# A minibinder against an ABM domain-containing protein

The target was an ABM domain-containing protein from the Terrabacteria group.

Target sequence: MNVMMVRAKVKPESASEAEAATRRMFSALNEARPVGVHYASCKLADGVTFVALVALEDPANNPLPSIPEWVAFQESLEAWRAAPPAFEQLTVVGSYGFF

Starting binder sequence: SDKEEIKELLKKLLKMLKDPETDKEAIKDLMREIIEKAKKAEYFKKRTWLFGPMKIFFENVISEENIDYDSAIRFVSNLLNFLEKH

Computed backbone of the complex, before any changes:
Amino acid sequence: MNVMMVRAKVKPESASEAEAATRRMFSALNEARPVGVHYASCKLADGVTFVALVALEDPANNPLPSIPEWVAFQESLEAWRAAPPAFEQLTVVGSYGFF
Amino acid sequence: SDKEEIKELLKKLLKMLKDPETDKEAIKDLMREIIEKAKKAEYFKKRTWLFGPMKIFFENVISEENIDYDSAIRFVSNLLNFLEKH
Repeated sequence: MNVMMVRAKVKPESASEAEAATRRMFSALNEARPVGVHYASCKLADGVTFVALVALEDPANNPLPSIPEWVAFQESLEAWRAAPPAFEQLTVVGSYGFF
Repeated sequence: SDKEEIKELLKKLLKMLKDPETDKEAIKDLMREIIEKAKKAEYFKKRTWLFGPMKIFFENVISEENIDYDSAIRFVSNLLNFLEKH
């Protein structure tokens, strides 16, 4: 299981729009039910920082780019972010009810 | 365009990965070149969700003594397919 953490800070004026778009993208993911990925997005208490975990069963095969709503969300996030996002590969030291 | 330059380098990388005569250090050198050029390319600067995972994947390959060729071929093939469509 390959797990990546993505941290993205959005402009304060875009935060509400970014959250709404996140909810729509996850609605599309829950309809499509892509195989081989586990994905969660959370917002920090500051209201503007989103932290996501993306786990791939095969690190060479990410199914998300084949989902149009996910691609559209990523392209919209370009306009909303206040800074370049941070990507970190994680080592799973334990998991329960998540992946 | 900068997207097309990166696509051509990825196609070269794919050919090298599929060629049993290609030196693995040459493969890693090309991966380093792709990271550096993609970092500067406007297409990838606007799509950090594409650049970040590619950089991490290539860095992991570079850091290992041996290459998992099947995994690298799948990754590069999937990336090229995406770039052809988007």

Every structure and binding outcome here was predicted by computer, and none was measured.

## The binder's fourth and fifth helices

We began with two edits to the binder, asparagine 60 to glutamine and arginine 74 to methionine. Asn60 had hydrogen-bonded to the target's Gln89, while Arg74 had formed a salt bridge with its Asp58 and rested on its Ala60. Together, the edits decreased the binder's predicted affinity. The variant had no reliable pose, so I could only suspect the removal of Arg74's charge, the longer amide at 60, or both.

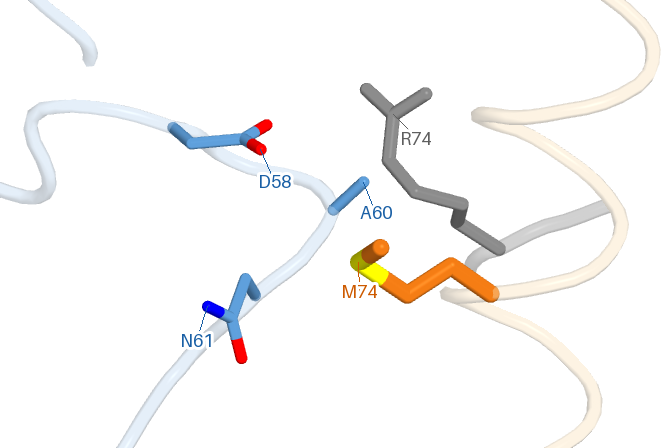
Arginine 74 to methionine near target Asp58, Ala60 and Asn61, with the old side chain gray, the new one orange and the target's residues blue. Throughout, dashed lines are the polar contacts of just the one model drawn; the discussion ignores those that don't recur across predictions.

Round two took isoleucine 56 to leucine and arginine 74 to tyrosine. Ile56 had packed against Met4 and Gln89 on the target's strands, and Arg74 had paired with target Asp58. If I had to sum up the prediction, it was much worse. Again the placement was uncertain. Tyrosine could not supply a salt bridge, but leucine's different branching may also have mattered.

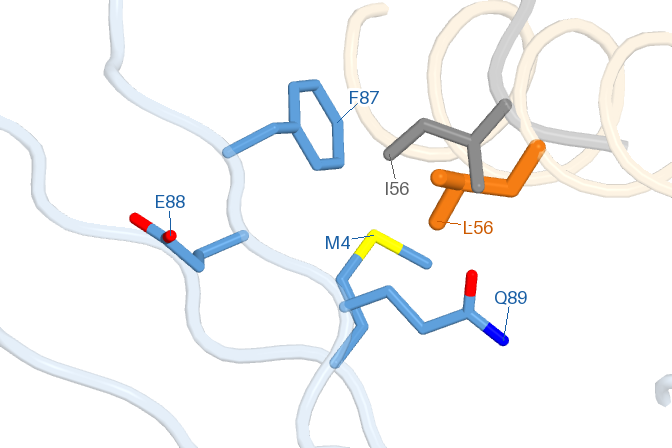
Isoleucine 56 to leucine, with target Met4, Phe87, Glu88 and Gln89.

Next came phenylalanine 75 to glycine and phenylalanine 82 to histidine, whose original rings had lain against the target's Ala60 and Pro65, respectively. The pair was predicted to be unfavorable for binding. Both replacements only grazed those partners. Glycine has no side chain and histidine is smaller and more polar, so nonpolar packing probably suffered.

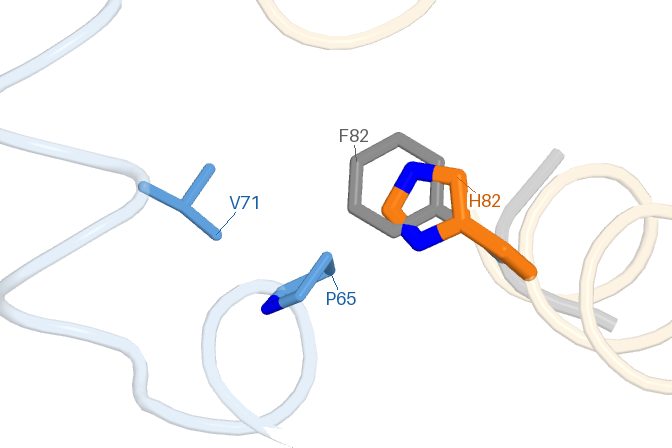
Phenylalanine 82 to histidine, with target Pro65 and Val71.

## Around the target's Arg81 and Pro85

Round four changed threonine 48 to proline at the start of the binder's fourth helix, where threonine had touched the target's Pro85. For this variant, the predicted strength of binding grew, and it became the parent sequence. Pro48 kept that contact and added one with target Arg81. Proline is often comfortable in a helix's first turn, and its rigid ring may have steadied the backbone while offering more packing surface.

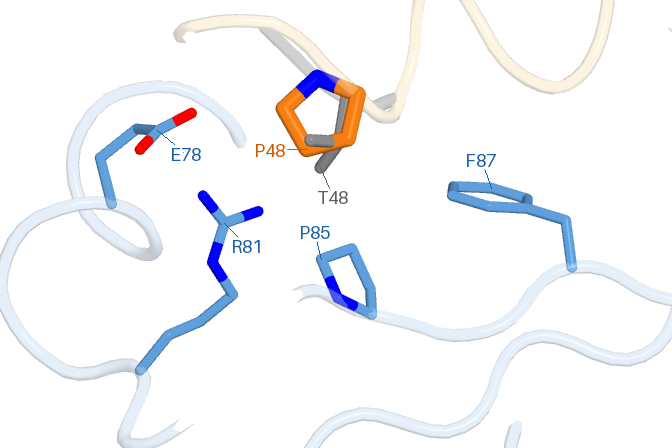
Threonine 48 to proline, with target Glu78, Arg81, Pro85 and Phe87.

Round five combined proline 48 to serine, proline 53 to methionine, phenylalanine 57 to isoleucine and serine 71 to lysine. On the target, Pro48 had met Arg81 and Pro85, Pro53 had met Met4 and Phe87, and Phe57 had covered Pro59 and Ala60, which Ser71 only brushed. We logged a large drop in predicted affinity. Ser48 hydrogen-bonded to target Arg81 and Met53 reached target Leu56, but Ile57 lost Ala60, and the binder's Ile56 lost a contact with Phe87. Removing two prolines and an aromatic ring may have spoiled the fit, though no edit could be singled out.

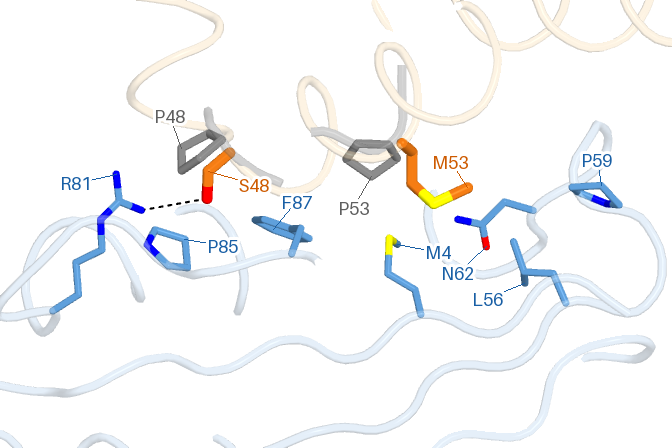
Proline 48 to serine and proline 53 to methionine, with target residues including Met4, Leu56, Arg81, Pro85 and Phe87.

We then came to lysine 46 to phenylalanine, in the binder's third helix, where the lysine had scarcely reached the target's Glu78 and Arg81. With this edit present, the binder's hold was expected to loosen greatly. Phe46 packed against target Glu78, Ala83 and Pro84, while the binder's Ile56 came away from Phe87. Perhaps accommodating a bulky ring at the edge shifted the binder out of its seat.

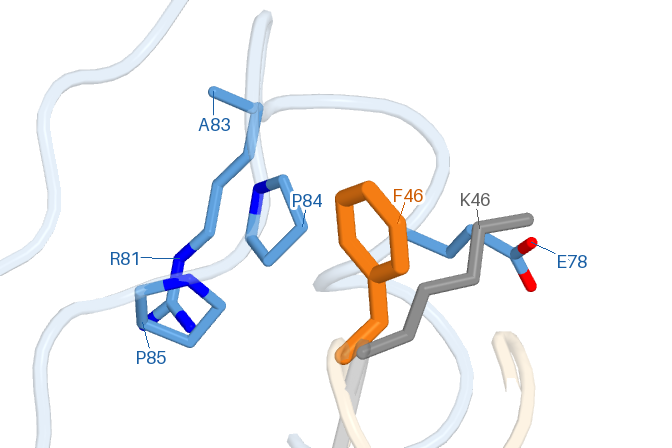
Lysine 46 to phenylalanine, the old binder laid onto the new pose, with target Glu78, Arg81, Ala83, Pro84 and Pro85.

## The binder's aromatic side chains

Round seven tried phenylalanine 82 to histidine alone, replacing the ring that sat on the target's Pro65. The change lowered the binder's predicted affinity. As before, His82 hardly met Pro65, and this time no other edit shared the responsibility. That patch seemed to prefer the larger, more hydrophobic ring.

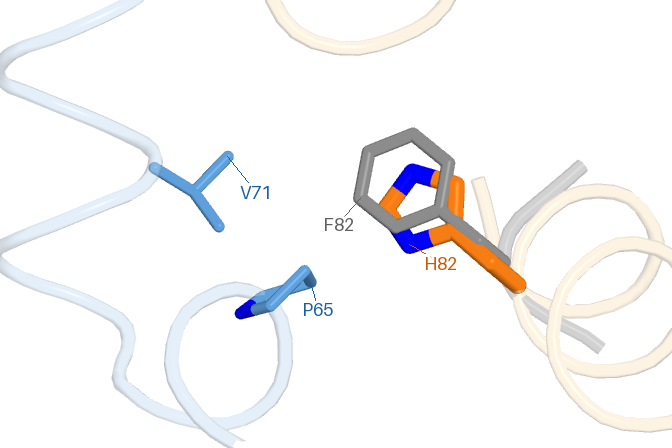
Phenylalanine 82 to histidine, beside target Pro65 and Val71.

Round eight paired tryptophan 49 to tyrosine with glycine 52 to asparagine. Trp49 had packed against the target's Trp70 and Gln74, and Gly52 had made only glancing contact with its Phe87. In a word, the prediction was better, and both edits entered the parent sequence.

Tyr49 kept tryptophan's partners and added packing and a hydrogen bond with target Glu75, while Asn52 settled against Phe87. Elsewhere, the binder's Phe82 gained target Val71, though Pro53 lost Met4 and Ile56 lost Phe87. Tyrosine's hydroxyl suits a carboxylate, and asparagine offers surface that glycine lacks, so either could have helped.

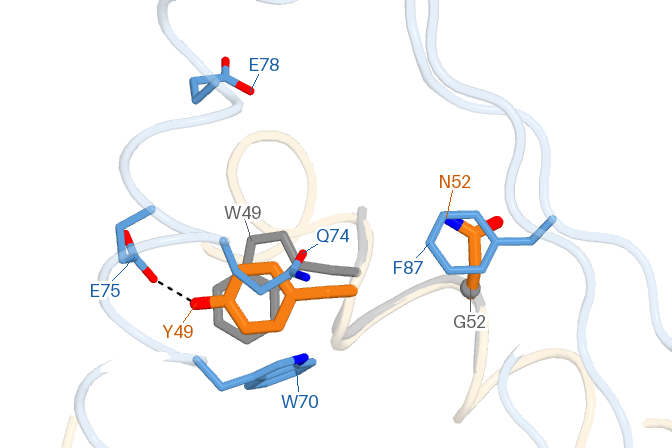
Tryptophan 49 to tyrosine and glycine 52 to asparagine, with target Trp70, Gln74, Glu75, Glu78 and Phe87.

Round nine brought lysine 55 to glutamate, serine 63 to lysine, phenylalanine 75 to tyrosine and histidine 86 to tyrosine. The first two positions had made no lasting contact, while Phe75 had touched the target's Ala60 and His86 its Val71. The set was computed to be favorable for binding, and all four joined the parent sequence. Both tyrosines kept the same partners, and Glu55 and Lys63 still had none, so the contacts did not explain the gain.

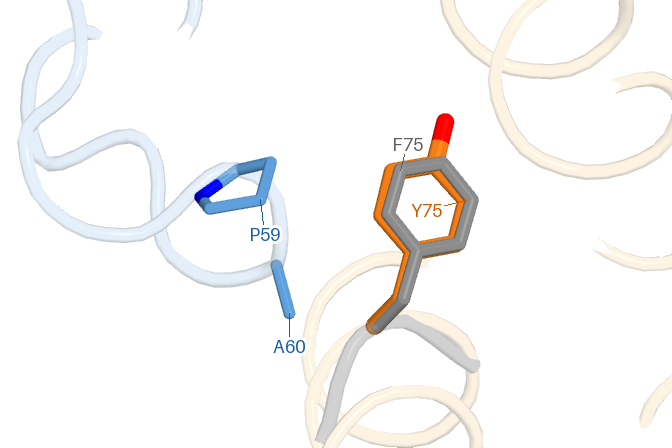
Phenylalanine 75 to tyrosine, with target Pro59 and Ala60.

## Opposite the target's Glu75

Round ten changed arginine 47 to alanine, in the loop before the binder's fourth helix. The arginine had formed a salt bridge with the target's Glu75. For this variant, the predicted strength of binding shrank. Ala47 made no stable contact, and the binder's Tyr49 also lost its hydrogen bond and packing with Glu75. I inferred that arginine both supplied a complementary charge and helped hold that glutamate beside the tyrosine.

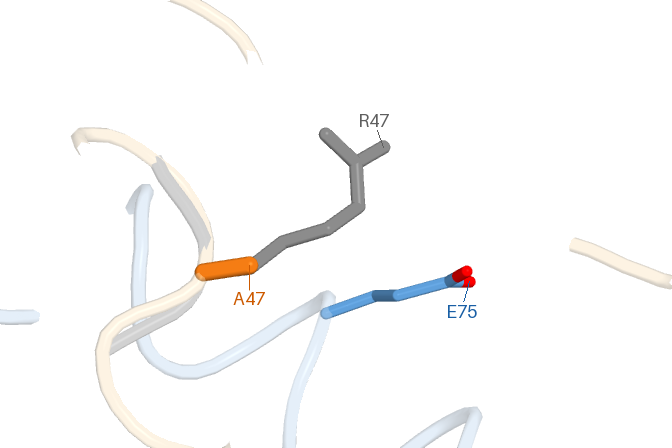
Arginine 47 to alanine, with target Glu75.

The following edit was arginine 47 to glycine, at that same salt bridge to target Glu75. We logged a sharp fall in predicted affinity. No trustworthy pose emerged. Glycine removed the charge just as alanine had, and its extra flexibility may have unsettled the loop too.

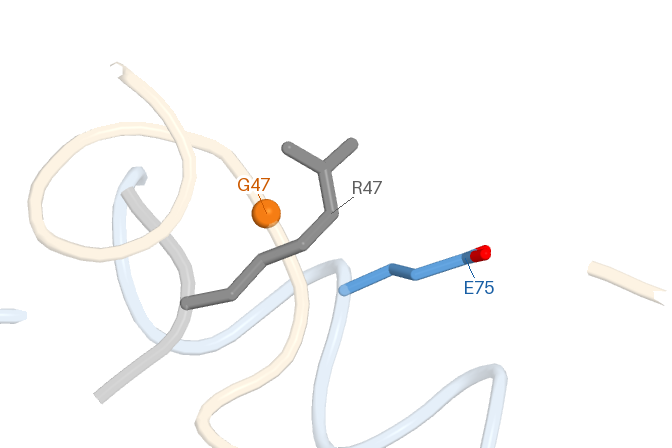
Arginine 47 to glycine, with target Glu75.

Round twelve took tyrosine 49 to arginine. Tyr49 had lain against the target's Trp70, Gln74 and Glu75, hydrogen-bonding to the last. With arginine there, the modelled hold loosened considerably. Arg49 packed against target Trp70, Leu77 and Phe87 and made a backbone hydrogen bond with Gln74, but never paired with Glu75. A charge among those hydrophobic residues was probably costly compared with a neutral aromatic ring.

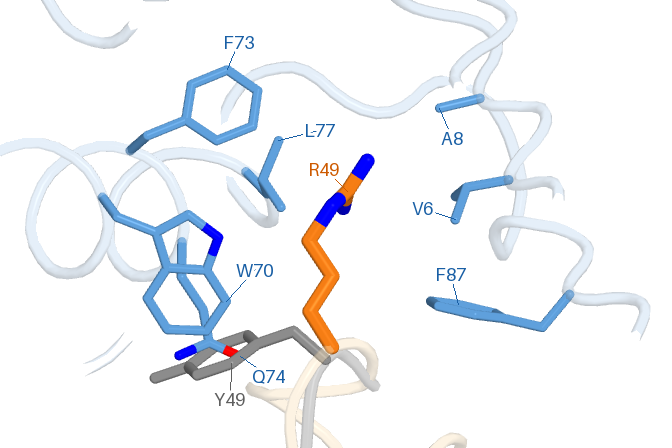
Tyrosine 49 to arginine, with target residues including Trp70, Gln74, Leu77 and Phe87.

## The target's strands and flanking loops

Round thirteen combined lysine 46 to methionine, proline 53 to leucine, isoleucine 56 to alanine and arginine 74 to alanine. On the target, Lys46 had skimmed Glu78 and Arg81, Pro53 had packed on Phe87, Ile56 had met Met4 and Gln89, and Arg74 had paired with Asp58. These changes greatly decreased the predicted affinity. Met46 gained packing with target Glu78, but the other three replacements barely reached the target, and the binder's Tyr49 lost Glu75. Giving up strand packing and a salt bridge together was the likely cost.

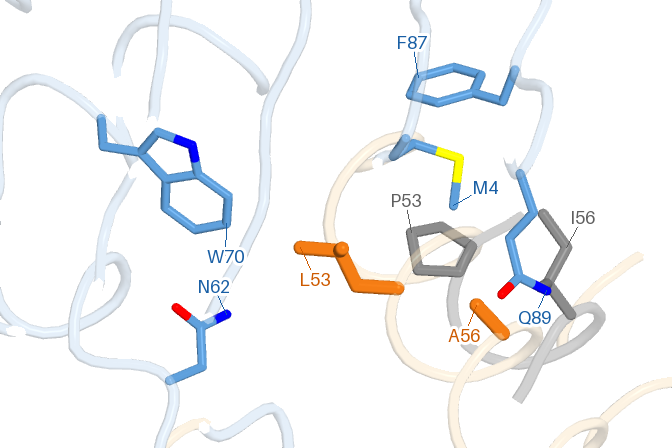
Isoleucine 56 to alanine and proline 53 to leucine, with target Met4, Asn62, Trp70, Phe87 and Gln89.

Next were lysine 46 to asparagine, proline 48 to alanine, phenylalanine 57 to tyrosine and arginine 74 to isoleucine. Lys46 had been marginal, whereas Pro48 had touched the target's Arg81 and Pro85, Phe57 its Pro59 and Ala60, and Arg74 its Asp58. My word for this prediction was worse. Ala48 kept only Pro85, Tyr57 kept only Ala60, and Ile74 packed on Ala60 with no salt bridge. The binder's Asn78 also moved its hydrogen bond from the backbone of target Ala60 to Asn61. Several small losses may have added up.

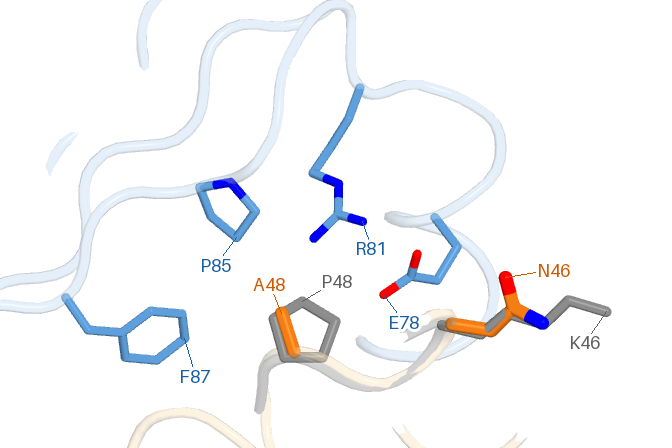
Proline 48 to alanine and lysine 46 to asparagine, with target Glu78, Arg81, Pro85 and Phe87.

Round fifteen made proline 48 to histidine and proline 53 to alanine. The first proline had rested against the target's Arg81 and Pro85, the second against its Phe87. The pair was predicted to be strongly unfavorable for binding. His48 kept both partners and added Phe87, but Ala53 merely brushed target Met4. The binder also lost its salt bridge and hydrogen bond to Glu75, suggesting that one or both prolines had helped position the helix.

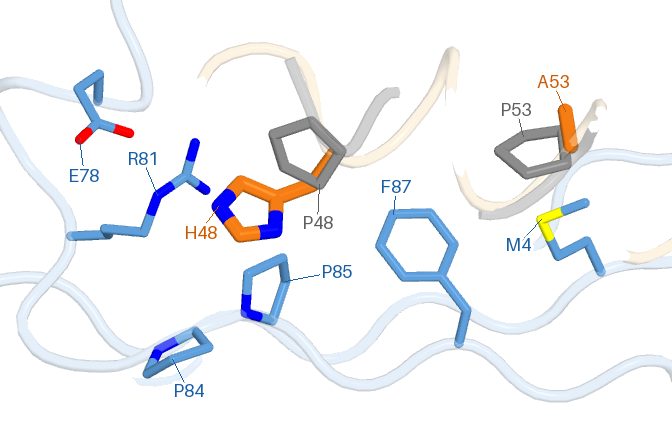
Proline 48 to histidine and proline 53 to alanine, with target residues including Met4, Arg81, Pro85 and Phe87.

Round sixteen introduced isoleucine 56 to proline and tyrosine 75 to tryptophan. Ile56 had packed against the target's Met4 and Gln89, and Tyr75 against its Ala60. The computed strength of binding shrank a great deal. Trp75 stayed on Ala60, but Pro56 hardly reached Gln89. The binder's Asn60 lost its hydrogen bond, and its Pro53 left target Phe87. Another proline within this helix may have distorted it, though tryptophan's part remained unknown.

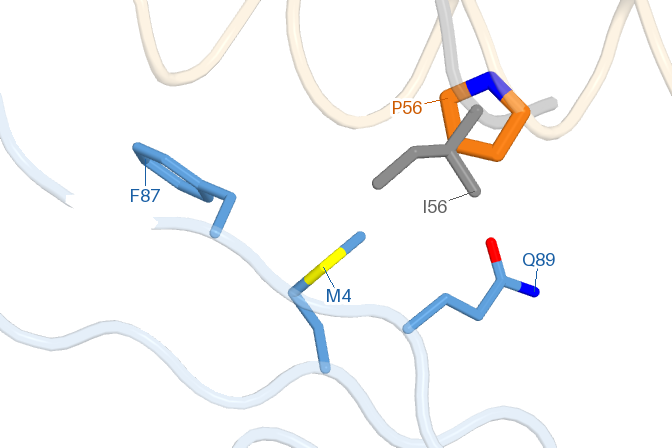
Isoleucine 56 to proline, with target Met4, Phe87 and Gln89.

Round seventeen combined proline 48 to glutamate, isoleucine 56 to phenylalanine, arginine 74 to asparagine and tyrosine 86 to glutamine. On the target, those residues had respectively engaged Arg81 and Pro85, Met4 and Gln89, Asp58, and Val71. We logged a much lower predicted affinity. Glu48 formed a salt bridge with target Arg81, and Phe56 spread onto Phe87 and Glu88. However, Asn74 and Gln86 scarcely touched the target, and the binder's Pro53 lost Phe87. The new contacts apparently could not offset the lost ones.

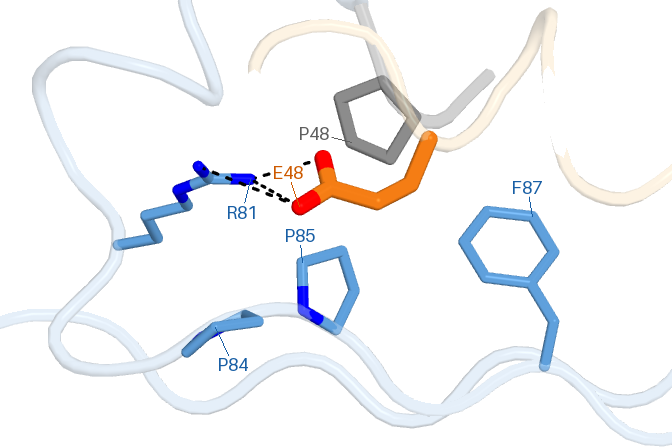
Proline 48 to glutamate, with target Arg81, Pro84, Pro85 and Phe87.

## The interface as a whole

The best design was the parent sequence from round nine, carrying Pro48, Tyr49, Asn52, Glu55, Lys63, Tyr75 and Tyr86. It was predicted to bind far better than the starting design, with a confidently modelled interface.

Final binder sequence: SDKEEIKELLKKLLKMLKDPETDKEAIKDLMREIIEKAKKAEYFKKRPYLFNPMEIFFENVIKEENIDYDSAIRYVSNLLNFLEKY

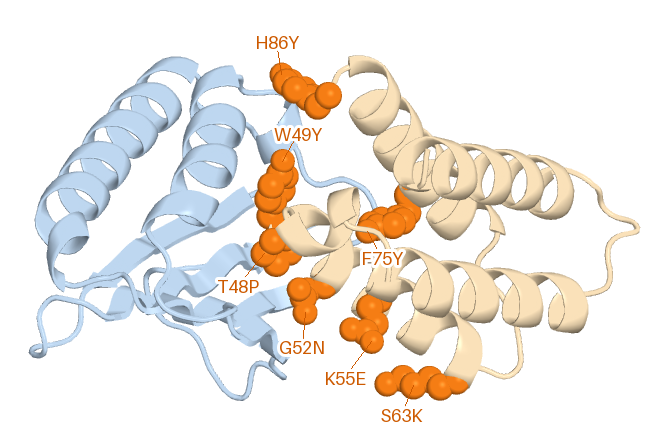
The whole final complex, with the target pale blue, the binder pale orange and the side chains that differ from the start as orange spheres.

So what did this target want? Edits made alone gave the clearest evidence. The predictions favored a binder with Arg47 paired to the target's Glu75, Pro48 against its Arg81 and Pro85, and a hydrophobic ring, Phe82, over its Pro65 and Val71. At 49 they favored a neutral aromatic beside target Trp70 and Gln74, with tyrosine also able to hydrogen-bond to Glu75.

With less certainty, they favored compact packing on the target's strands, with Asn52 and Pro53 on Phe87 and Ile56 on Met4 and Gln89. Binder rings at 57, 75 and 86 covered the target's Pro59, Ala60 and Val71, while the amides of Asn60 and Asn78 hydrogen-bonded to its Gln89 and the backbone of Ala60. Arg74 supplied a positive charge for target Asp58. Every variant that replaced Arg74, Pro53 or Ile56 fared worse, although always alongside other edits.

The predictions argued against stripping the charge from binder position 47, or putting phenylalanine at 46, arginine at 49 or histidine at 82. They also gave reason to be wary of any new contact that came at the expense of established ones.